The target is a toxin from Sphingomonadaceae, possibly one domain of it: MTSIAFAPGARNDLIDIWSYTFDHWGVEQADAYTADIHAALHAAADQSPKAQSINMVRAGYWRIRTGSHICYFTRADKDIIVMRILHERMDAASIL

The starting binder is a 124-residue nanobody: EVQLVESGGGLVRAGGSLRLSCAASLRSDDFLFATFGWFRQDPGKEREFVAAINGLVGRTSYPDSVKGRFTISKDNARNAVYLQMNNLKPEDTAVYYCAVKVGGGGSLGDYDYWGQGTQVTVSS

The site combines the target's N-terminal stretch, including strand residues Ile4 and Phe6, with a helical surface bearing Leu14, Trp18, Asp31, Thr34, His38 and His42. The nanobody began with its CDR1 and CDR2 loops against this surface. Numbering is sequential along each chain, rather than by an antibody scheme. All structures and outcomes here came from prediction and may not reflect real binding.

## Step 1: Positions 27, 30 and 56

Changing the binder's arginine 27 to lysine, aspartate 30 to glutamate and leucine 56 to tyrosine was predicted to make binding far weaker. In CDR1, Arg27 had hydrogen-bonded to the target's Thr2 backbone, and Asp30 to His42. In CDR2, Leu56 had nestled among Leu14, Trp18 and Thr34. The variant could not be placed reliably, leaving the cause unresolved and the starting design in place.

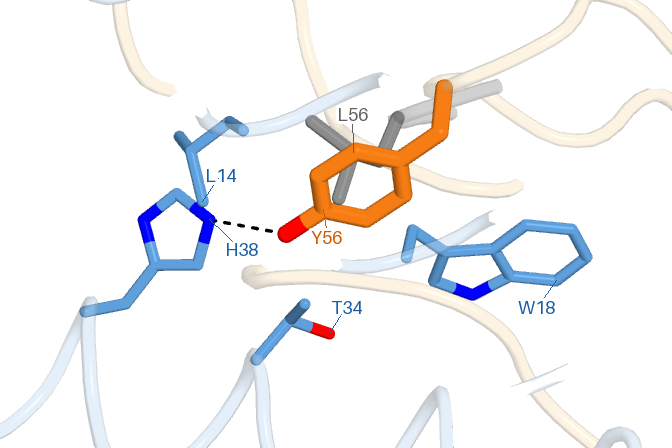
Leucine 56 to tyrosine near Leu14, Trp18, Thr34 and His38, with old side chains gray, new ones orange and target residues blue. Throughout, dashed lines are the polar contacts of just the one model drawn; the discussion ignores those that don't recur across predictions.

## Step 2: Position 33

With phenylalanine 33 changed to tyrosine, expected affinity was far lower. This CDR1 ring had sat among the target's Phe6, Leu14, Thr34 and His38. The variant's position was uncertain, but the added hydroxyl may have lacked room or a polar partner.

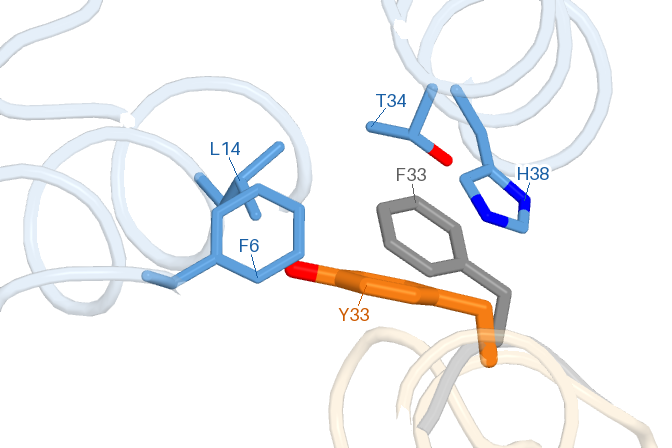
Phenylalanine 33 to tyrosine, overlaid on the earlier pose, with Phe6, Leu14, Thr34 and His38.

## Step 3: Positions 103, 104 and 107

CDR3 received glycine 103 to histidine, glycine 104 to arginine and serine 107 to asparagine, and predicted binding improved. None of the old residues had touched the target consistently. Now His103 met the target's Asp31 and Ala35, and its backbone hydrogen-bonded to His38. Arg104 lay along His38, Ala39 and His42, hydrogen-bonding to His42 as the binder's Asp30 let go. Asn107 stayed clear, while Gly105 gained a backbone bond to Ala35.

Supplying side chains where glycine had none plausibly brought CDR3 into play. This became the best design so far.

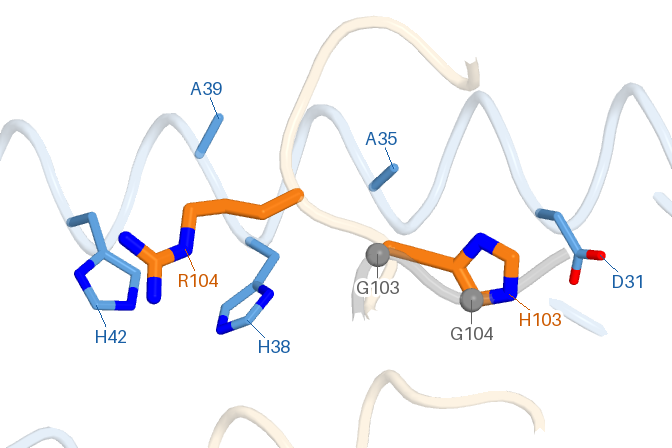
Glycine 103 to histidine and glycine 104 to arginine near Asp31, Ala35, His38, Ala39 and His42, with the old binder overlaid on the new pose.

## Step 4: Positions 27, 29 and 33

The prediction for arginine 27 to lysine, aspartate 29 to threonine and phenylalanine 33 to leucine was a large loss. Asp29 had rested on the target's Ile4 and hydrogen-bonded to His38 and His42. Its carboxylate, Arg27's guanidinium and Phe33's ring disappeared together, and no dependable pose emerged to show which mattered.

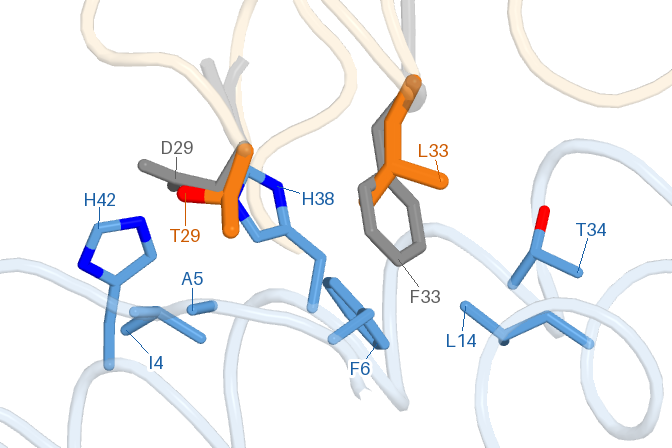
Aspartate 29 to threonine and phenylalanine 33 to leucine, with target residues including Ile4, Phe6, His38 and His42.

## Step 5: Positions 57, 104 and 105

Relative to the best design so far, valine 57 to isoleucine, arginine 104 to glutamine and glycine 105 to alanine greatly weakened the modelled association. Ile57 kept valine's contacts with the target's Ile15 and Trp18. Positions 104 and 105 lost their hold, however, as did His103, suggesting that the trouble lay in CDR3.

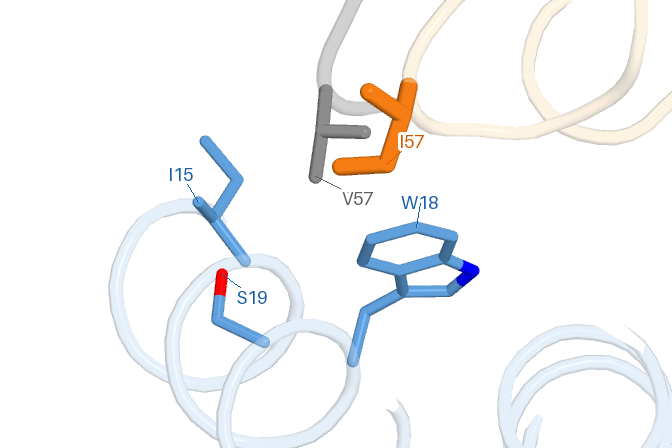
Valine 57 to isoleucine beside Ile15, Trp18 and Ser19.

## Step 6: Position 108

Changing leucine 108 to valine was expected to make little difference to binding. Valine touched the target's Asp31 and Ala32, whereas leucine had no lasting contact. That apparently added little, and the substitution was not kept.

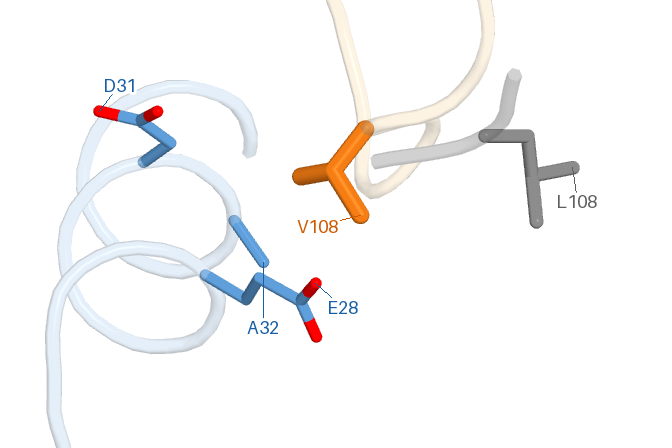
Leucine 108 to valine near Glu28, Asp31 and Ala32, with the old binder overlaid on the new pose.

## Step 7: Positions 28, 105 and 108

With serine 28 changed to proline, glycine 105 to leucine and leucine 108 to valine, predicted affinity was higher. Val108 met the target's Glu28, but Pro28 gave up serine's glancing contact with Ile4, Leu105 lost the bond to Ala35, and His103 released Ala35 and His38.

These contacts do not explain the gain. Valine alone had been neutral, so proline and leucine may have helped by restricting their loops. All three were carried forward.

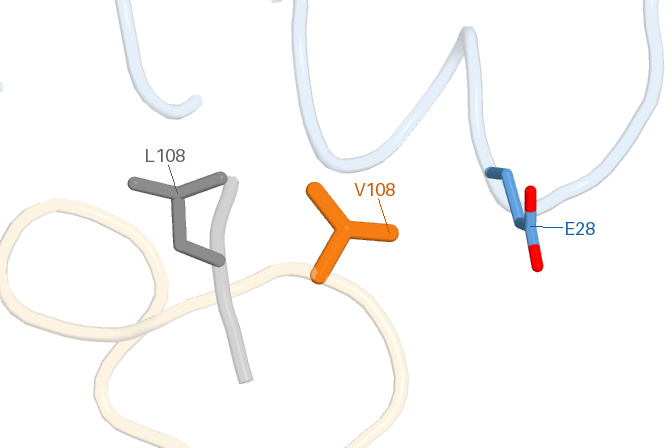
Leucine 108 to valine beside the target's Glu28.

## Step 8: Position 101

The binder received lysine 101 to arginine, with no net effect on computed binding. Neither positively charged residue engaged the target from this CDR3 position, and lysine stayed.

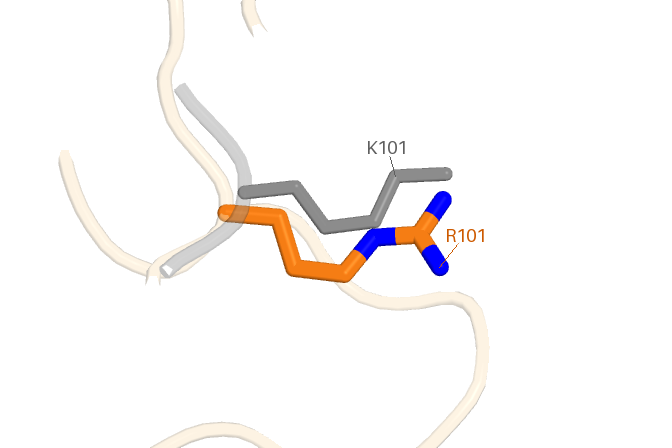
Lysine 101 to arginine, with no target residue close enough to draw.

## Step 9: Position 110

The forecast for aspartate 110 to threonine was essentially no change. It removed a negative charge from CDR3, but neither side chain had a regular partner on the target. Aspartate remained.

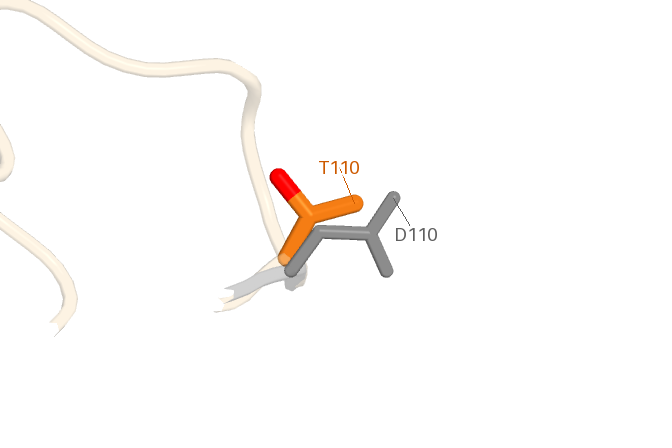
Aspartate 110 to threonine, with no target residue nearby.

## Step 10: Position 59

Changing arginine 59 to proline weakened the predicted association. Arginine's long side chain had reached from CDR2 to the target's Trp18 and Phe22, while proline reached only Trp18. The shorter reach or a constrained backbone could account for this.

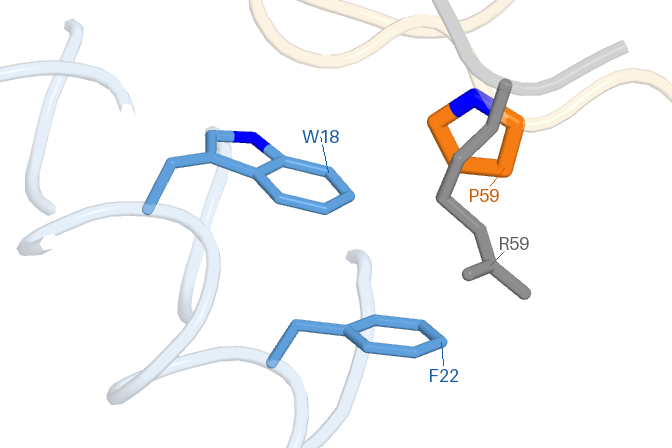
Arginine 59 to proline beside Trp18 and Phe22.

## Step 11: Positions 28, 104 and 108

Reverting proline 28 to serine, arginine 104 to glycine and valine 108 to leucine was expected to make binding far weaker. Gly104 lost the target's His38 and His42, Leu108 lost Glu28, and His103 left Asp31. Ser28 brushed Ile4 again and Asp30 regained its bond to His42, apparently poor compensation for a disengaged CDR3.

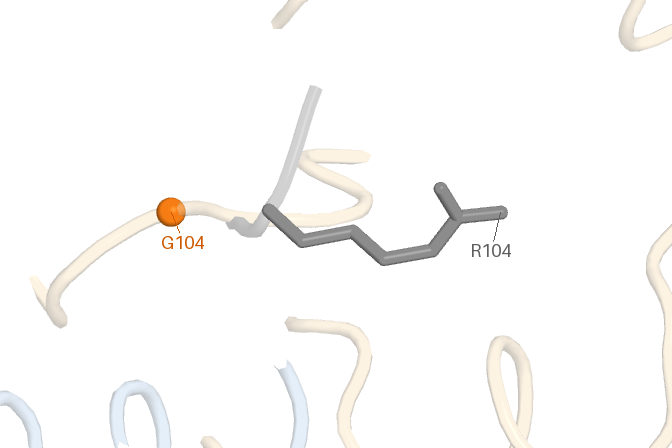
Arginine 104 to glycine, with the old binder overlaid on the new pose and no target residue close enough to draw.

## Step 12: Position 55

With glycine 55 changed to threonine, computed affinity rose. Neither residue held the target directly, but neighboring Leu56 traded the target's Thr34 for Ile15, and Arg59 left Trp18. Threonine may have steadied CDR2 so that leucine faced more hydrophobic surroundings. This became the best design so far.

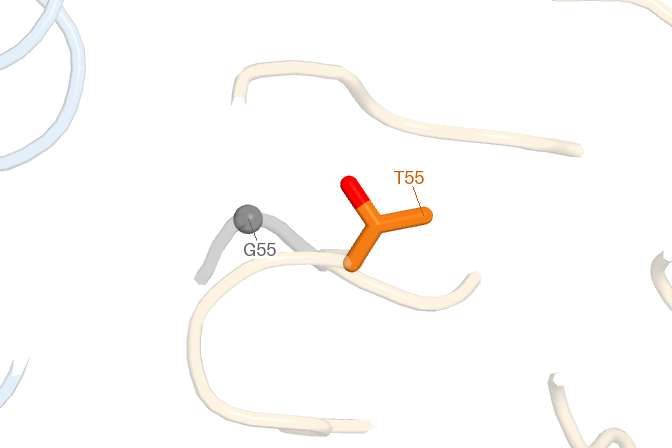
Glycine 55 to threonine, with no target residue nearby.

## Step 13: Position 104

Arginine 104 to glutamine, made alone, impaired predicted binding. Arginine had lain against the target's His38 and His42 and hydrogen-bonded to the latter, whereas glutamine only grazed Ala35. Glutamine can also donate hydrogen bonds, so arginine's length and broad, charged tip probably mattered.

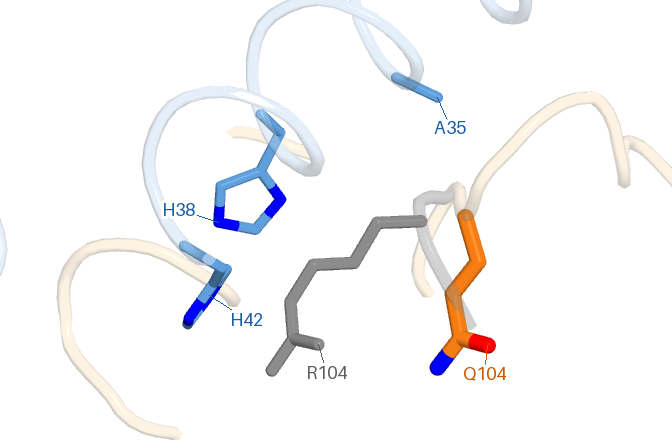
Arginine 104 to glutamine near Ala35, His38 and His42.

## Step 14: Positions 29, 32 and 56

The prediction for aspartate 29 to serine, leucine 32 to histidine and leucine 56 to isoleucine was a large loss. Ser29 still bonded to both target histidines, though to His38 through its backbone. The more polar His32 lost leucine's contact with Phe6 and only skimmed Arg11. Ile56 exchanged Ile15 for Thr34 and gained a backbone bond to Arg11, while Arg27 released Thr2. Poorer hydrophobic packing may have outweighed the new contacts.

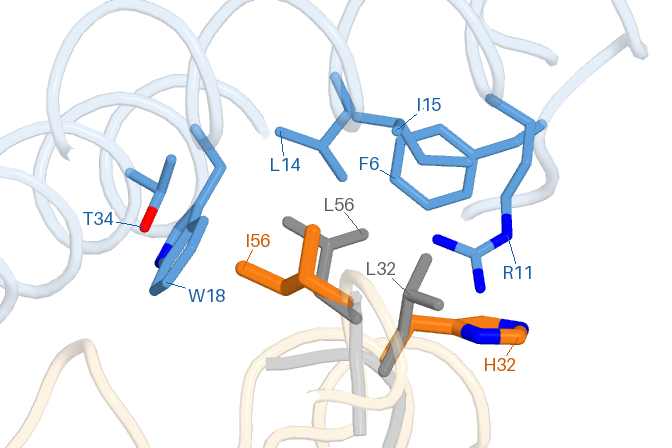
Leucine 32 to histidine and leucine 56 to isoleucine, with target residues including Phe6, Arg11, Ile15 and Thr34.

## Step 15: Position 32

Changing leucine 32 to isoleucine left the modelled association about the same. Both covered the target's Phe6 and Arg11, suggesting that either aliphatic shape fitted. The binder's Arg59 regained Trp18, while its Lys74 approached the like-charged Arg11. Leucine stayed.

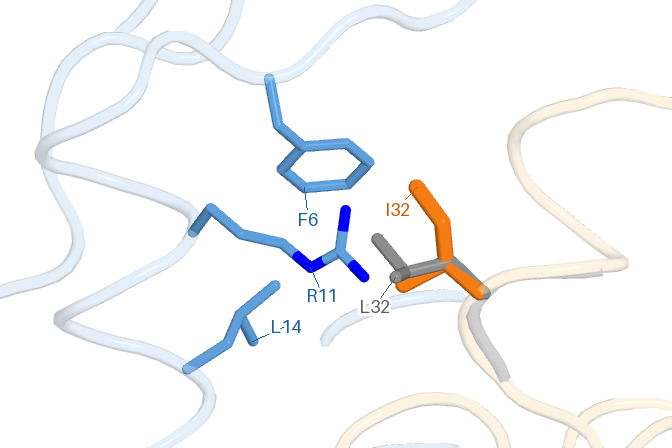
Leucine 32 to isoleucine near Phe6, Arg11 and Leu14.

## Step 16: Position 56

Changing leucine 56 to proline was predicted to make binding far weaker. Leucine had spanned the target's Leu14, Ile15 and Trp18, but proline kept only Trp18. It probably left hydrophobic surface uncovered and may also have distorted CDR2.

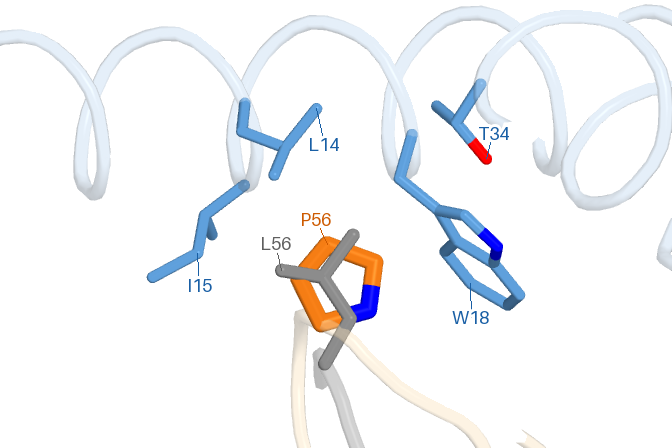
Leucine 56 to proline with Leu14, Ile15, Trp18 and Thr34.

## Step 17: Positions 27, 29 and 59

With arginine 27 changed to leucine, aspartate 29 to methionine and arginine 59 to tyrosine, expected affinity was far lower. Leu27 lost the target's Met1, Thr2 and His42, and Met29 gave up the histidine bonds, scarcely reaching Ile4. Tyr59 spread across Trp18, Phe22 and Val27, but Asn54 released Asp31 and Arg104 left His42. The lost hydrogen bonds probably outweighed the extra packing.

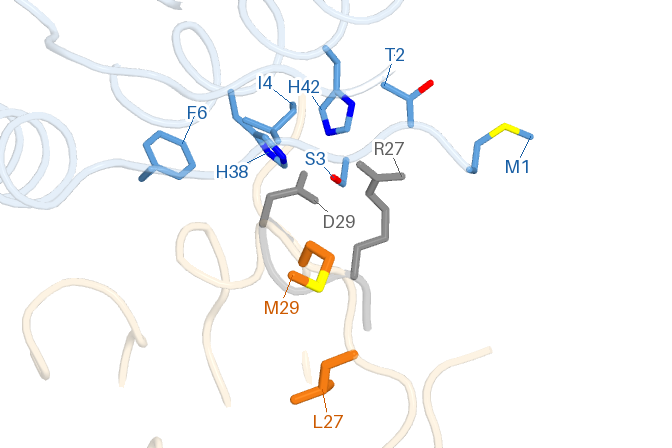
Arginine 27 to leucine and aspartate 29 to methionine, with target residues including Met1, Thr2, Ile4, His38 and His42.

## The resulting design

The best design overall came from step 12, carrying Pro28, Thr55, His103, Arg104, Leu105, Asn107 and Val108. It was predicted to bind far better than the start, with a confidently modelled interface.

Its sequence: EVQLVESGGGLVRAGGSLRLSCAASLRPDDFLFATFGWFRQDPGKEREFVAAINTLVGRTSYPDSVKGRFTISKDNARNAVYLQMNNLKPEDTAVYYCAVKVHRLGNVGDYDYWGQGTQVTVSS

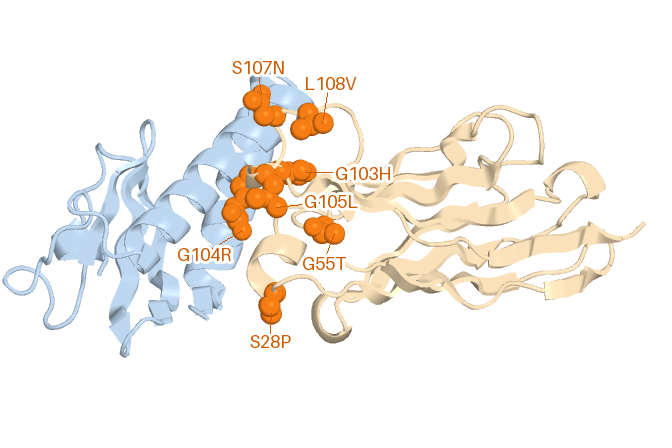
The final complex, with the target pale blue, the binder pale orange and side chains that differ from the start as orange spheres.

## What this target wants

The predictions favor hydrophobic cover for the target's Phe6, Leu14, Ile15 and Trp18: phenylalanine at binder position 33, leucine at 56, leucine or isoleucine at 32, and valine at 57, though valine's role was never isolated. Arg59 extends that cover to Phe22.

Around this patch, they favor polar partners: Asp29 and Arg104 for the target's His38 and His42, Arg27 for the Thr2 backbone, and Asn54 and His103 for Asp31. Of these, only Arg104 was tested alone. Thr55 appears to help indirectly, while the changes at 101 and 110 mattered little.

They disfavor tyrosine at 33, proline at 56 or 59, and glutamine at 104. Every combination that replaced Arg27 or Asp29 also fared badly, so both are worth keeping.